Side-chain swaps in an antibody Fv against a Bacillus GGDEF domain-containing protein

The target was a GGDEF domain-containing protein from Bacillus sp. AFS040349.

Target sequence: MKMRKSKVRSMEMALMYLDIDSFKQVNDTFGHAGGDAILIEFSRRIQNSIRNKDIVCRLSGDEFVIIVSIPSDEEVVQKIASQIQVELKQPILFEHHQIRITASIGISIYNDVELTSEELIKRADNALYEVKENGKNDVTFWCDSFVNK

Starting Fv, numbered sequentially along each chain: VH: EVQLQESGPSLVKPSQTLSLTCSVTGDLSNRNDWSWIRKFPGNKLEYMGYINVQGYAEYHPSLKSRISITRDTSKNQYYLQLNSVTTEDTATYYCASGSLSVWGAGTTVTVSS VL: DIVLTQSPATLSVTPGDSVSLSCRASQSVGNFLHWYQQKSHESPRLLIKYTTTRFSGIPSRFSGSGSGTDFTLSINSVETEDFGMYFCQQIYDTPPTFGGGTKLEIK

The two are predicted to dock like this:
């Protein structure tokens, strides 16, 4: 019994839920080809902001998720988020246009083996919602005060 | 402030197991991980691995077959065990916070017959 | 493993000189690079995080720059307390690795 319990371990990680601000407006202005160019470049800039062991996935449309391992330095999550925001200050070139976008980022921390993946995503989404309600183009960590929204 | 101190034998014979203890004191409210690092003669540093507060450990691939990092959180102690040592394991061993922002004083271990 | 090559191996200077220490990675590590100092008979001390961010309590004469594969630690107006070893470390990929060090010594 002791050996079974001592083998249960969990790795700390963070989930970053990202949304491209005003993406519909990009599609309306530059067409789907412009929107696709934005998605490709956004994904490339995320890849340049994360570590080799971190994972980025596109969820749908203009929504992305990053899975960050935080074995020793929770600050790495904040560094990744700030690097993404720095990368986005450079315009994206599409044909002869310079397109400027921003992103809203909500973050949740997985530090409890009993948290479900659904709850982890819900927490990141709640944090993202708070960013959007407070002017977009920002980053926040989930906290308990977001639960009743 | 966090303080770390390594303890254990200064001399170990080849083929034996090296066992070291890291004792952690002070303000632990913001600390989740503890790492082991060693410095070989000639000033080469090697990150050996870490353990988090939940007991998950990850090791340098070259050591994975013979290293173990464990803990006793009630004592705030973290343990390094390195099996089947050779003279090439002679080094100064440090424990440190996971971000390597705080280091212990180090303990020199010589592997010799 | 990502290899970090530090140069020069030894740098001899007079207090008051400004110096630059180089760290080159065998592949890109983005900005995931740290710098440490180790004086004789002391433990390593974190100086710079994430290429450019000075750790708490580190004097402003220390600064970091670079990205990708080429990184520099600069010390503006070296003081006598600065002599010792300097190491870079990447945390981009597993295992995290250190450079071989640069010894900063008095001329």

All structures and binding effects here are computed estimates that await experimental confirmation.

The first candidate carried heavy Y50F, at a CDR-H2 tyrosine that rested against target P71. With this swap in place, the binder was predicted to bind far worse, and the starting design remained the incumbent. No reliable pose emerged. The hydroxyl may have mattered, although the contact with proline did not explain why.

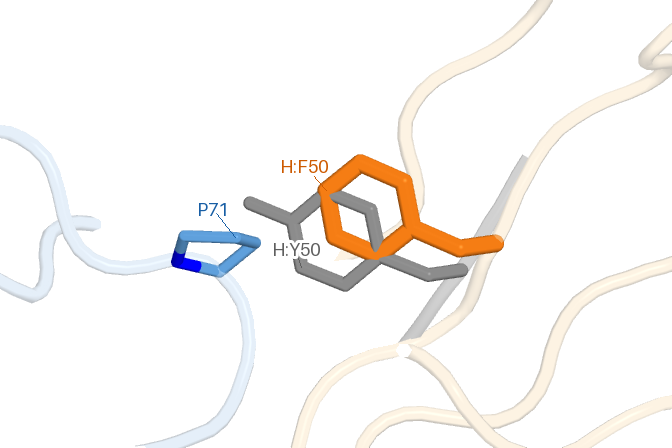
Heavy Y50F beside target P71, with the old side chain gray, the new one orange and target residues blue. The close-ups each come from a single predicted structure, whose polar contacts are dashed; the text goes by what most predictions agree on, which may be fewer bonds.

The next candidate paired heavy N52Q with light Y50W. The asparagine had hydrogen-bonded to the backbone of target S10, while the CDR-L2 tyrosine bonded to target D73 and lay against helix residues E75, V76 and K79. Taken together, the swaps appeared strongly to disfavor modelled binding and were dropped. The complex was uncertain, and either enlarged side chain could have spoiled a close fit.

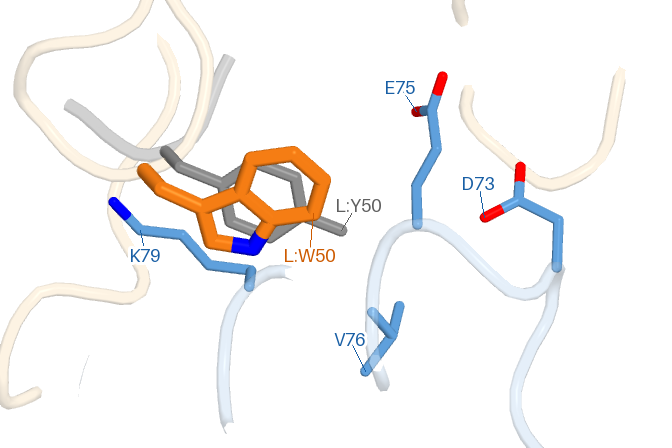
Light Y50W with target D73, E75, V76 and K79.

Heavy D33Y came with light N31K. Heavy D33, in CDR-H1, had touched target P71 and S72 and bonded to the S72 backbone, near the like charge of E12. Light N31 had bonded to target Q83. Given these swaps, the model expected greatly diminished binding, so neither was kept. No dependable pose was found. Tyrosine may have been too bulky, or lysine repelled by nearby target K79.

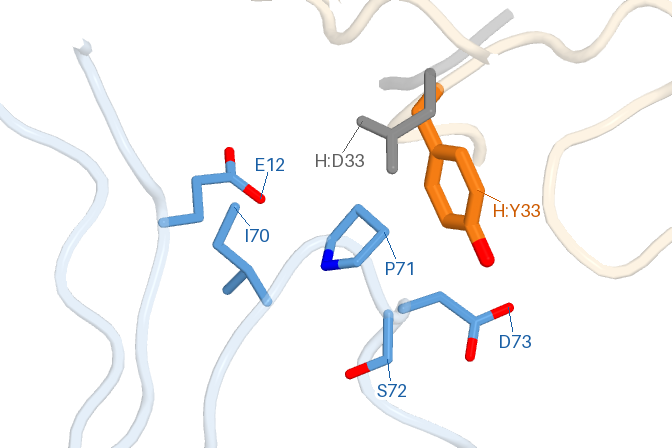
Heavy D33Y with target E12, I70, P71, S72 and D73.

Heavy D33T and heavy N52E together altered the residues bonded to the backbones of target S72 and S10. The computed reading was a probable loss of affinity, and the incumbent stood. The pose was unresolved. Threonine removed one negative charge near target E12, but glutamate added another beside the same loop and had no amide to donate a hydrogen bond.

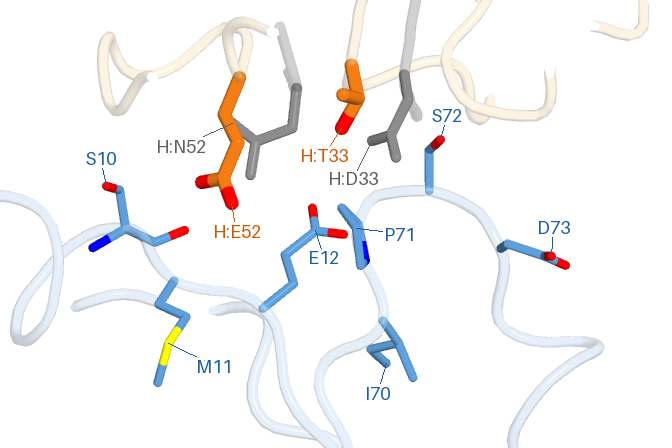
Heavy D33T and N52E with target S10, M11, E12, P71 and S72.

Heavy D33V was combined with light Y50H, replacing the aspartate beside target S72 and the tyrosine on the E75–K79 stretch of helix. This form was predicted to grip the target far less tightly and was discarded. It had no convincing pose. Valine cannot make side-chain hydrogen bonds and histidine has less reach than tyrosine, so either could have been responsible.

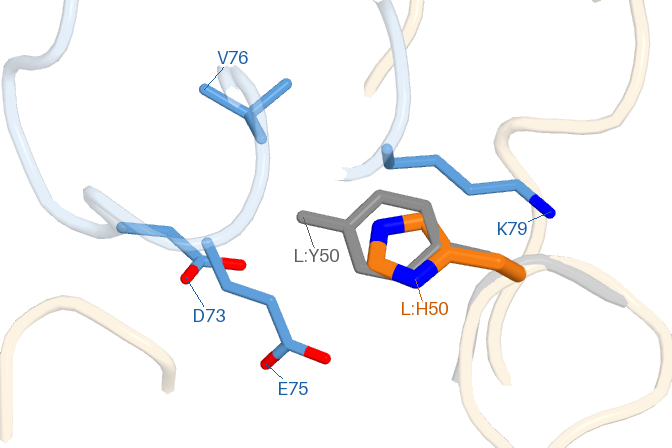
Light Y50H, laid onto the earlier design's pose, with target D73, E75, V76 and K79.

Heavy A57V, at a CDR-H2 position without lasting target contact, accompanied light Y92H. That CDR-L3 tyrosine had leaned on target R51 and N52 and shared a backbone-to-backbone bond with the latter. With both in place, modelled binding was far worse, and neither was retained. The binder could not be placed reliably, and the earlier contacts did not identify the cause.

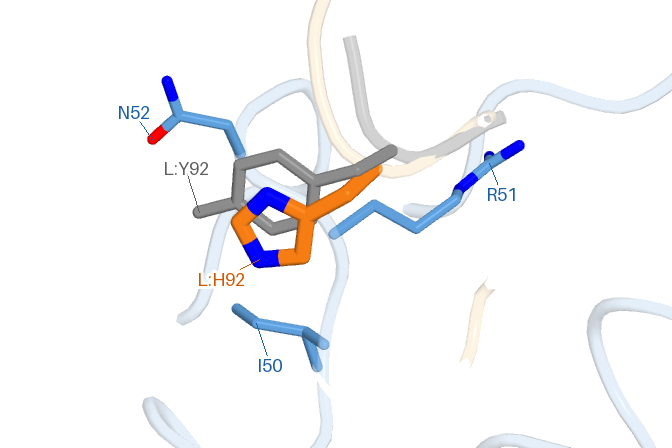
Light Y92H with target I50, R51 and N52.

Heavy S99A and light T94V each removed a hydroxyl from a third CDR loop. The serine had grazed target S72 and D73, and the threonine target K53. As a pair, they appeared to disfavor predicted binding heavily and were set aside. No trustworthy pose remained, which such faint contacts did little to explain.

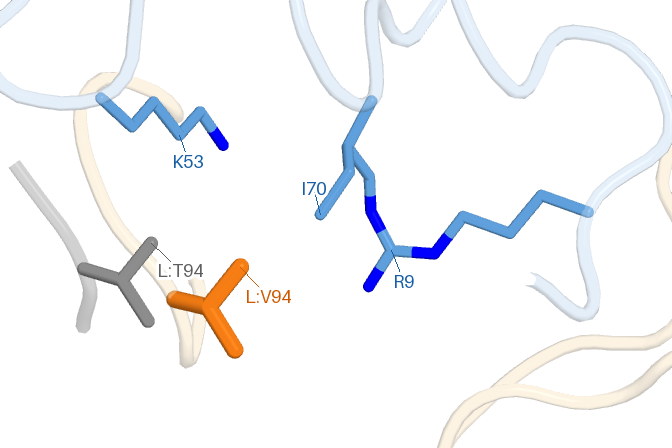
Light T94V with target R9, K53 and I70.

Light F32Y added a hydroxyl to a CDR-L1 ring nestled against target S49, I50, R51 and I80. Given this swap, expected binding was sharply diminished, and the phenylalanine stayed. The pose was uncertain. A hydroxyl at the ring tip may have been forced into a partly nonpolar site without a bonding partner.

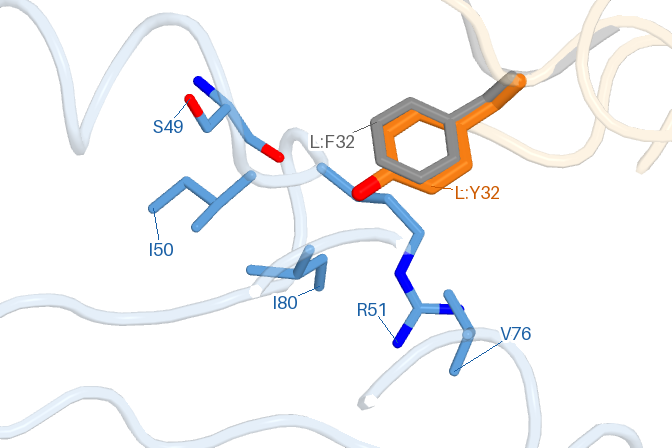
Light F32Y, laid onto the earlier design's pose, with target S49, I50, R51, V76 and I80.

Heavy N32L changed a CDR-H1 residue that had no consistent contact with the target. The prediction was a probable large loss of affinity, leaving the incumbent unchanged. No firm pose was obtained. Contacts offered no explanation, though the asparagine may have supported its own loop.

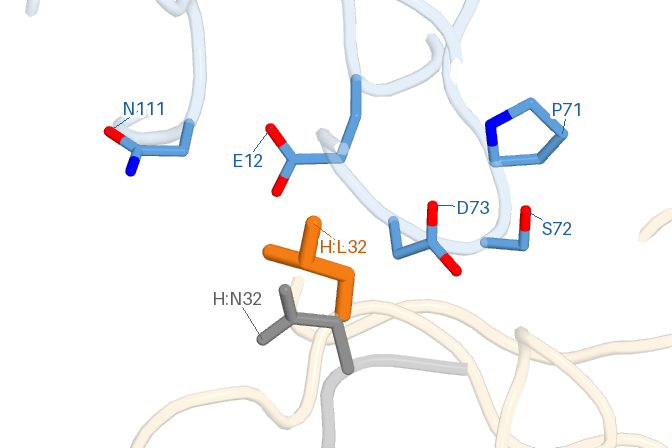
Heavy N32L with target E12, P71, S72, D73 and N111.

Light D93S shortened a CDR-L3 residue that touched and hydrogen-bonded to target N52. The serine form gripped far less tightly in the model and was not adopted. Its placement was unreliable. Serine may have been too short, or too weak an acceptor, to replace the carboxylate.

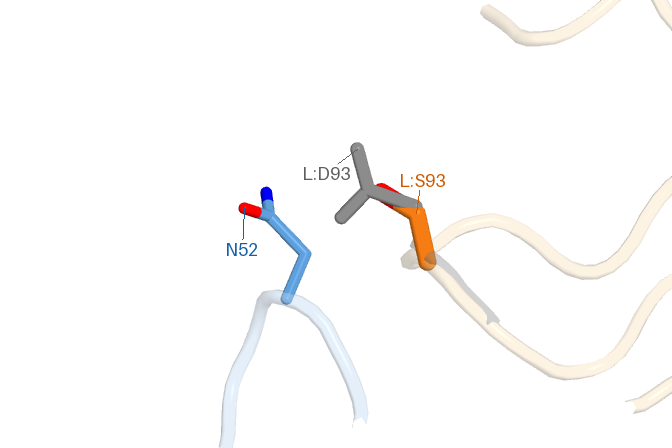
Light D93S, laid onto the earlier design's pose, with target N52.

Heavy S99A was then tried alone, at the serine that brushed target S72 and D73. With it in place, the binder was predicted to bind about as well as the incumbent, which was kept. Alanine still grazed D73. The hydroxyl thus seemed dispensable, pointing to light T94V, alone or in combination, as the source of the earlier pair's loss.

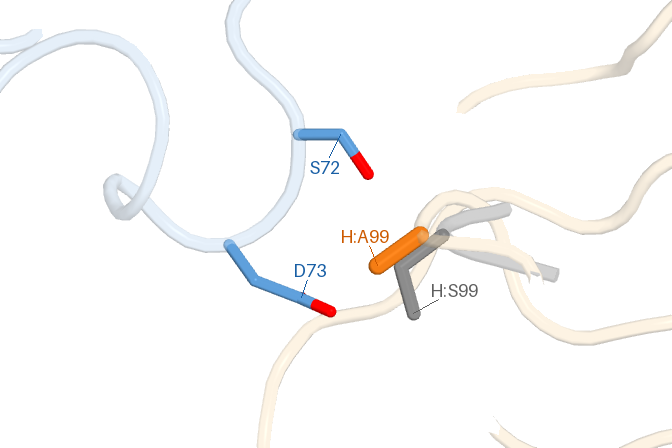
Heavy S99A with target S72 and D73.

Light N31F replaced the CDR-L1 asparagine that bonded to target Q83. Taken on its own, it appeared strongly to favor predicted binding, and this candidate became the incumbent. The ring lay against target S49, K79 and Q83, while light T53 gained a hydrogen bond to K79. Covering helix surface, including the nonpolar stems of lysine and glutamine, was probably worth more than one exposed hydrogen bond.

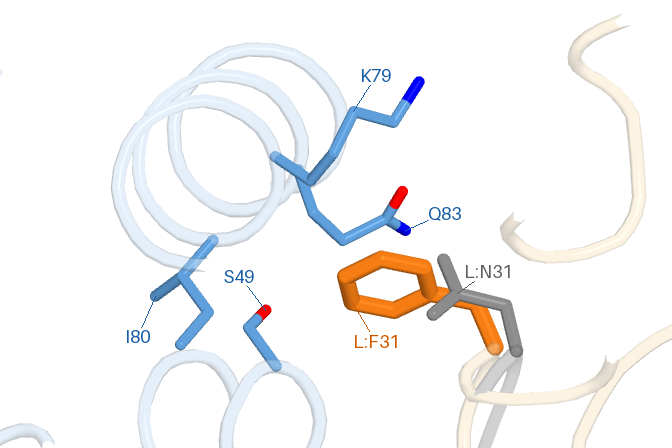
Light N31F with target S49, K79, I80 and Q83.

Light Y50Q was made on that background, where the tyrosine rested on target E75, V76 and K79. Given this swap, the model expected much weaker binding, and the tyrosine was retained. No credible pose resulted. A flexible amide probably could not replace the flat ring. Tryptophan and histidine had also fared poorly here, though only alongside other swaps.

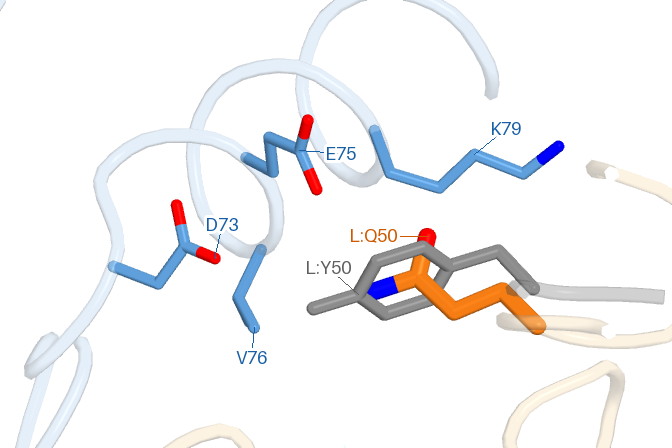
Light Y50Q with target D73, E75, V76 and K79.

Light F32W enlarged the ring that contacted target S49, I50, R51 and I80. The computed reading was a probable gain in affinity, and the swap joined light N31F in the incumbent. Tryptophan bonded to the backbone of target I50 and pressed against I50, R51, V76 and I80. Light Y50 lost its V76 contact, and light T53 its bond to K79. The indole NH apparently reached a partner that the tyrosine hydroxyl could not, although tyrosine had been tested before light N31F was present.

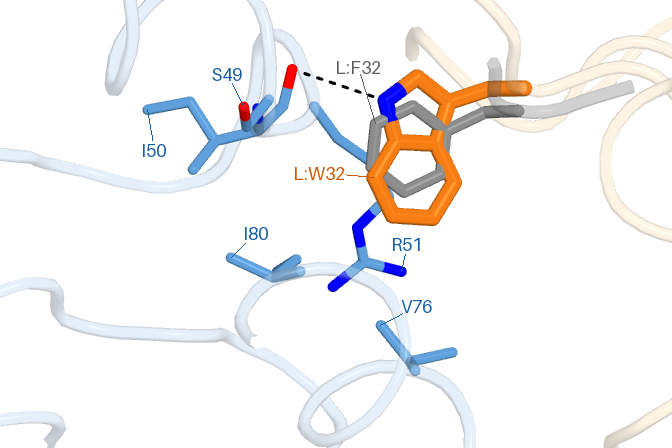
Light F32W with target S49, I50, R51, V76 and I80.

Light G30K was paired with light Y92N. The CDR-L1 glycine had made no regular contact, while the tyrosine lay on target R51 and N52 and bonded to the N52 backbone. This form was predicted to grip more tightly and became the incumbent. Lysine bonded to target N52 and the backbones of Q47 and I50, and touched N48. Asparagine gave up the R51 contact but kept the backbone-to-backbone bond and added another to the backbone of target N52. The lysine amine plausibly suited free carbonyls at the helix end, but neither swap could be credited separately.

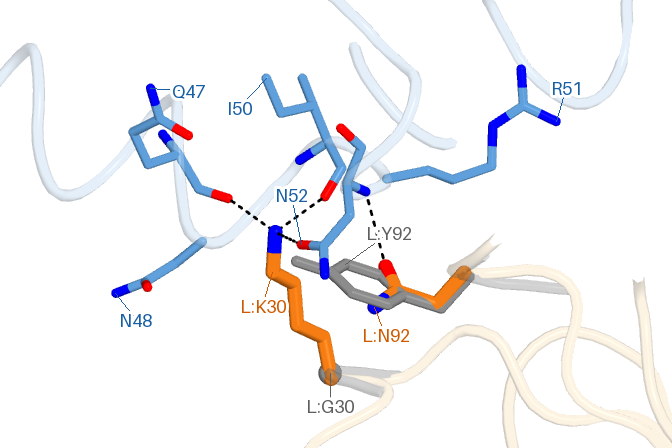
Light Y92N and G30K with target Q47, N48, I50, R51 and N52.

Heavy R31K came with light I91T. The CDR-H1 arginine had formed a salt bridge with target E12, touched N111 and bonded to its backbone, whereas the CDR-L3 isoleucine only skimmed target R51 and K53. With both in place, predicted binding was about the same, and the incumbent stayed. Lysine made no persistent contact, and threonine grazed R51. Light N92 gained a bond to target N52, while heavy N52 lost its bond to S10 and light W32 its contact with K79. The arginine's contacts may have been dispensable, or their loss offset.

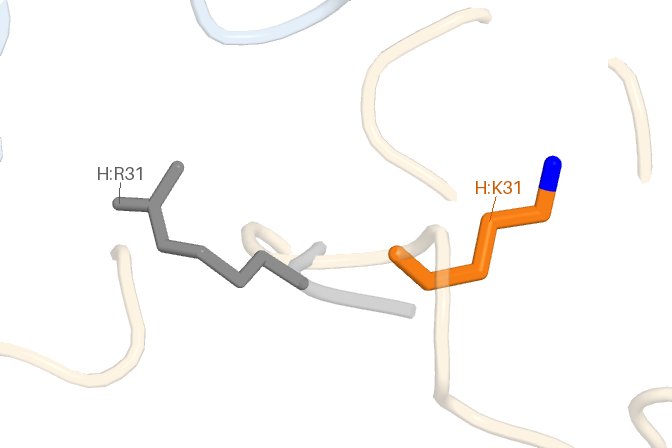
Heavy R31K, with the old binder laid onto the new pose and no target residue close enough to be drawn.

The best design overall carried light G30K, N31F, F32W and Y92N. It had a confidently modelled interface and was predicted to bind far better than the start.

Final sequence: VH: EVQLQESGPSLVKPSQTLSLTCSVTGDLSNRNDWSWIRKFPGNKLEYMGYINVQGYAEYHPSLKSRISITRDTSKNQYYLQLNSVTTEDTATYYCASGSLSVWGAGTTVTVSS VL: DIVLTQSPATLSVTPGDSVSLSCRASQSVKFWLHWYQQKSHESPRLLIKYTTTRFSGIPSRFSGSGSGTDFTLSINSVETEDFGMYFCQQINDTPPTFGGGTKLEIK

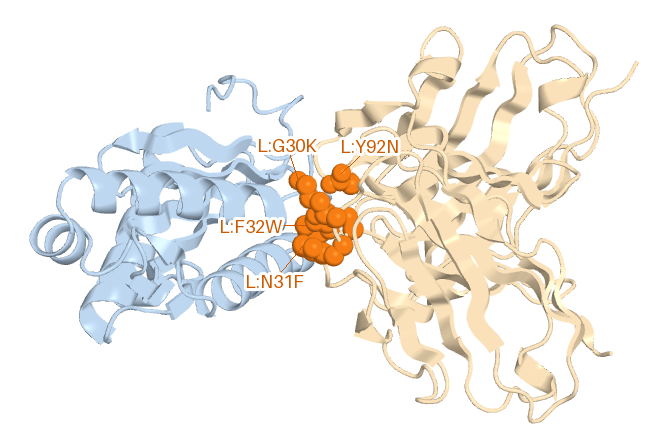
The whole final complex, with the target pale blue, the binder pale orange and side chains that differ from the start as orange spheres.

The predictions favored aromatic coverage of the target's helices: phenylalanine at light 31 over S49, K79 and Q83, tryptophan at light 32 against I80 and the I50 backbone, and tyrosine at light 50 on E75 and K79. Light K49 supplied a salt bridge to E75. Around target Q47–N52, they favored hydrogen-bonding side chains, namely light D93 and the jointly tested light K30 and N92.

On the heavy chain, they favored keeping N32 and Y50, and more tentatively D33 and N52, which were changed only in pairs. The swaps to avoid were heavy Y50F and N32L, light F32Y, Y50Q and D93S, and probably light T94V.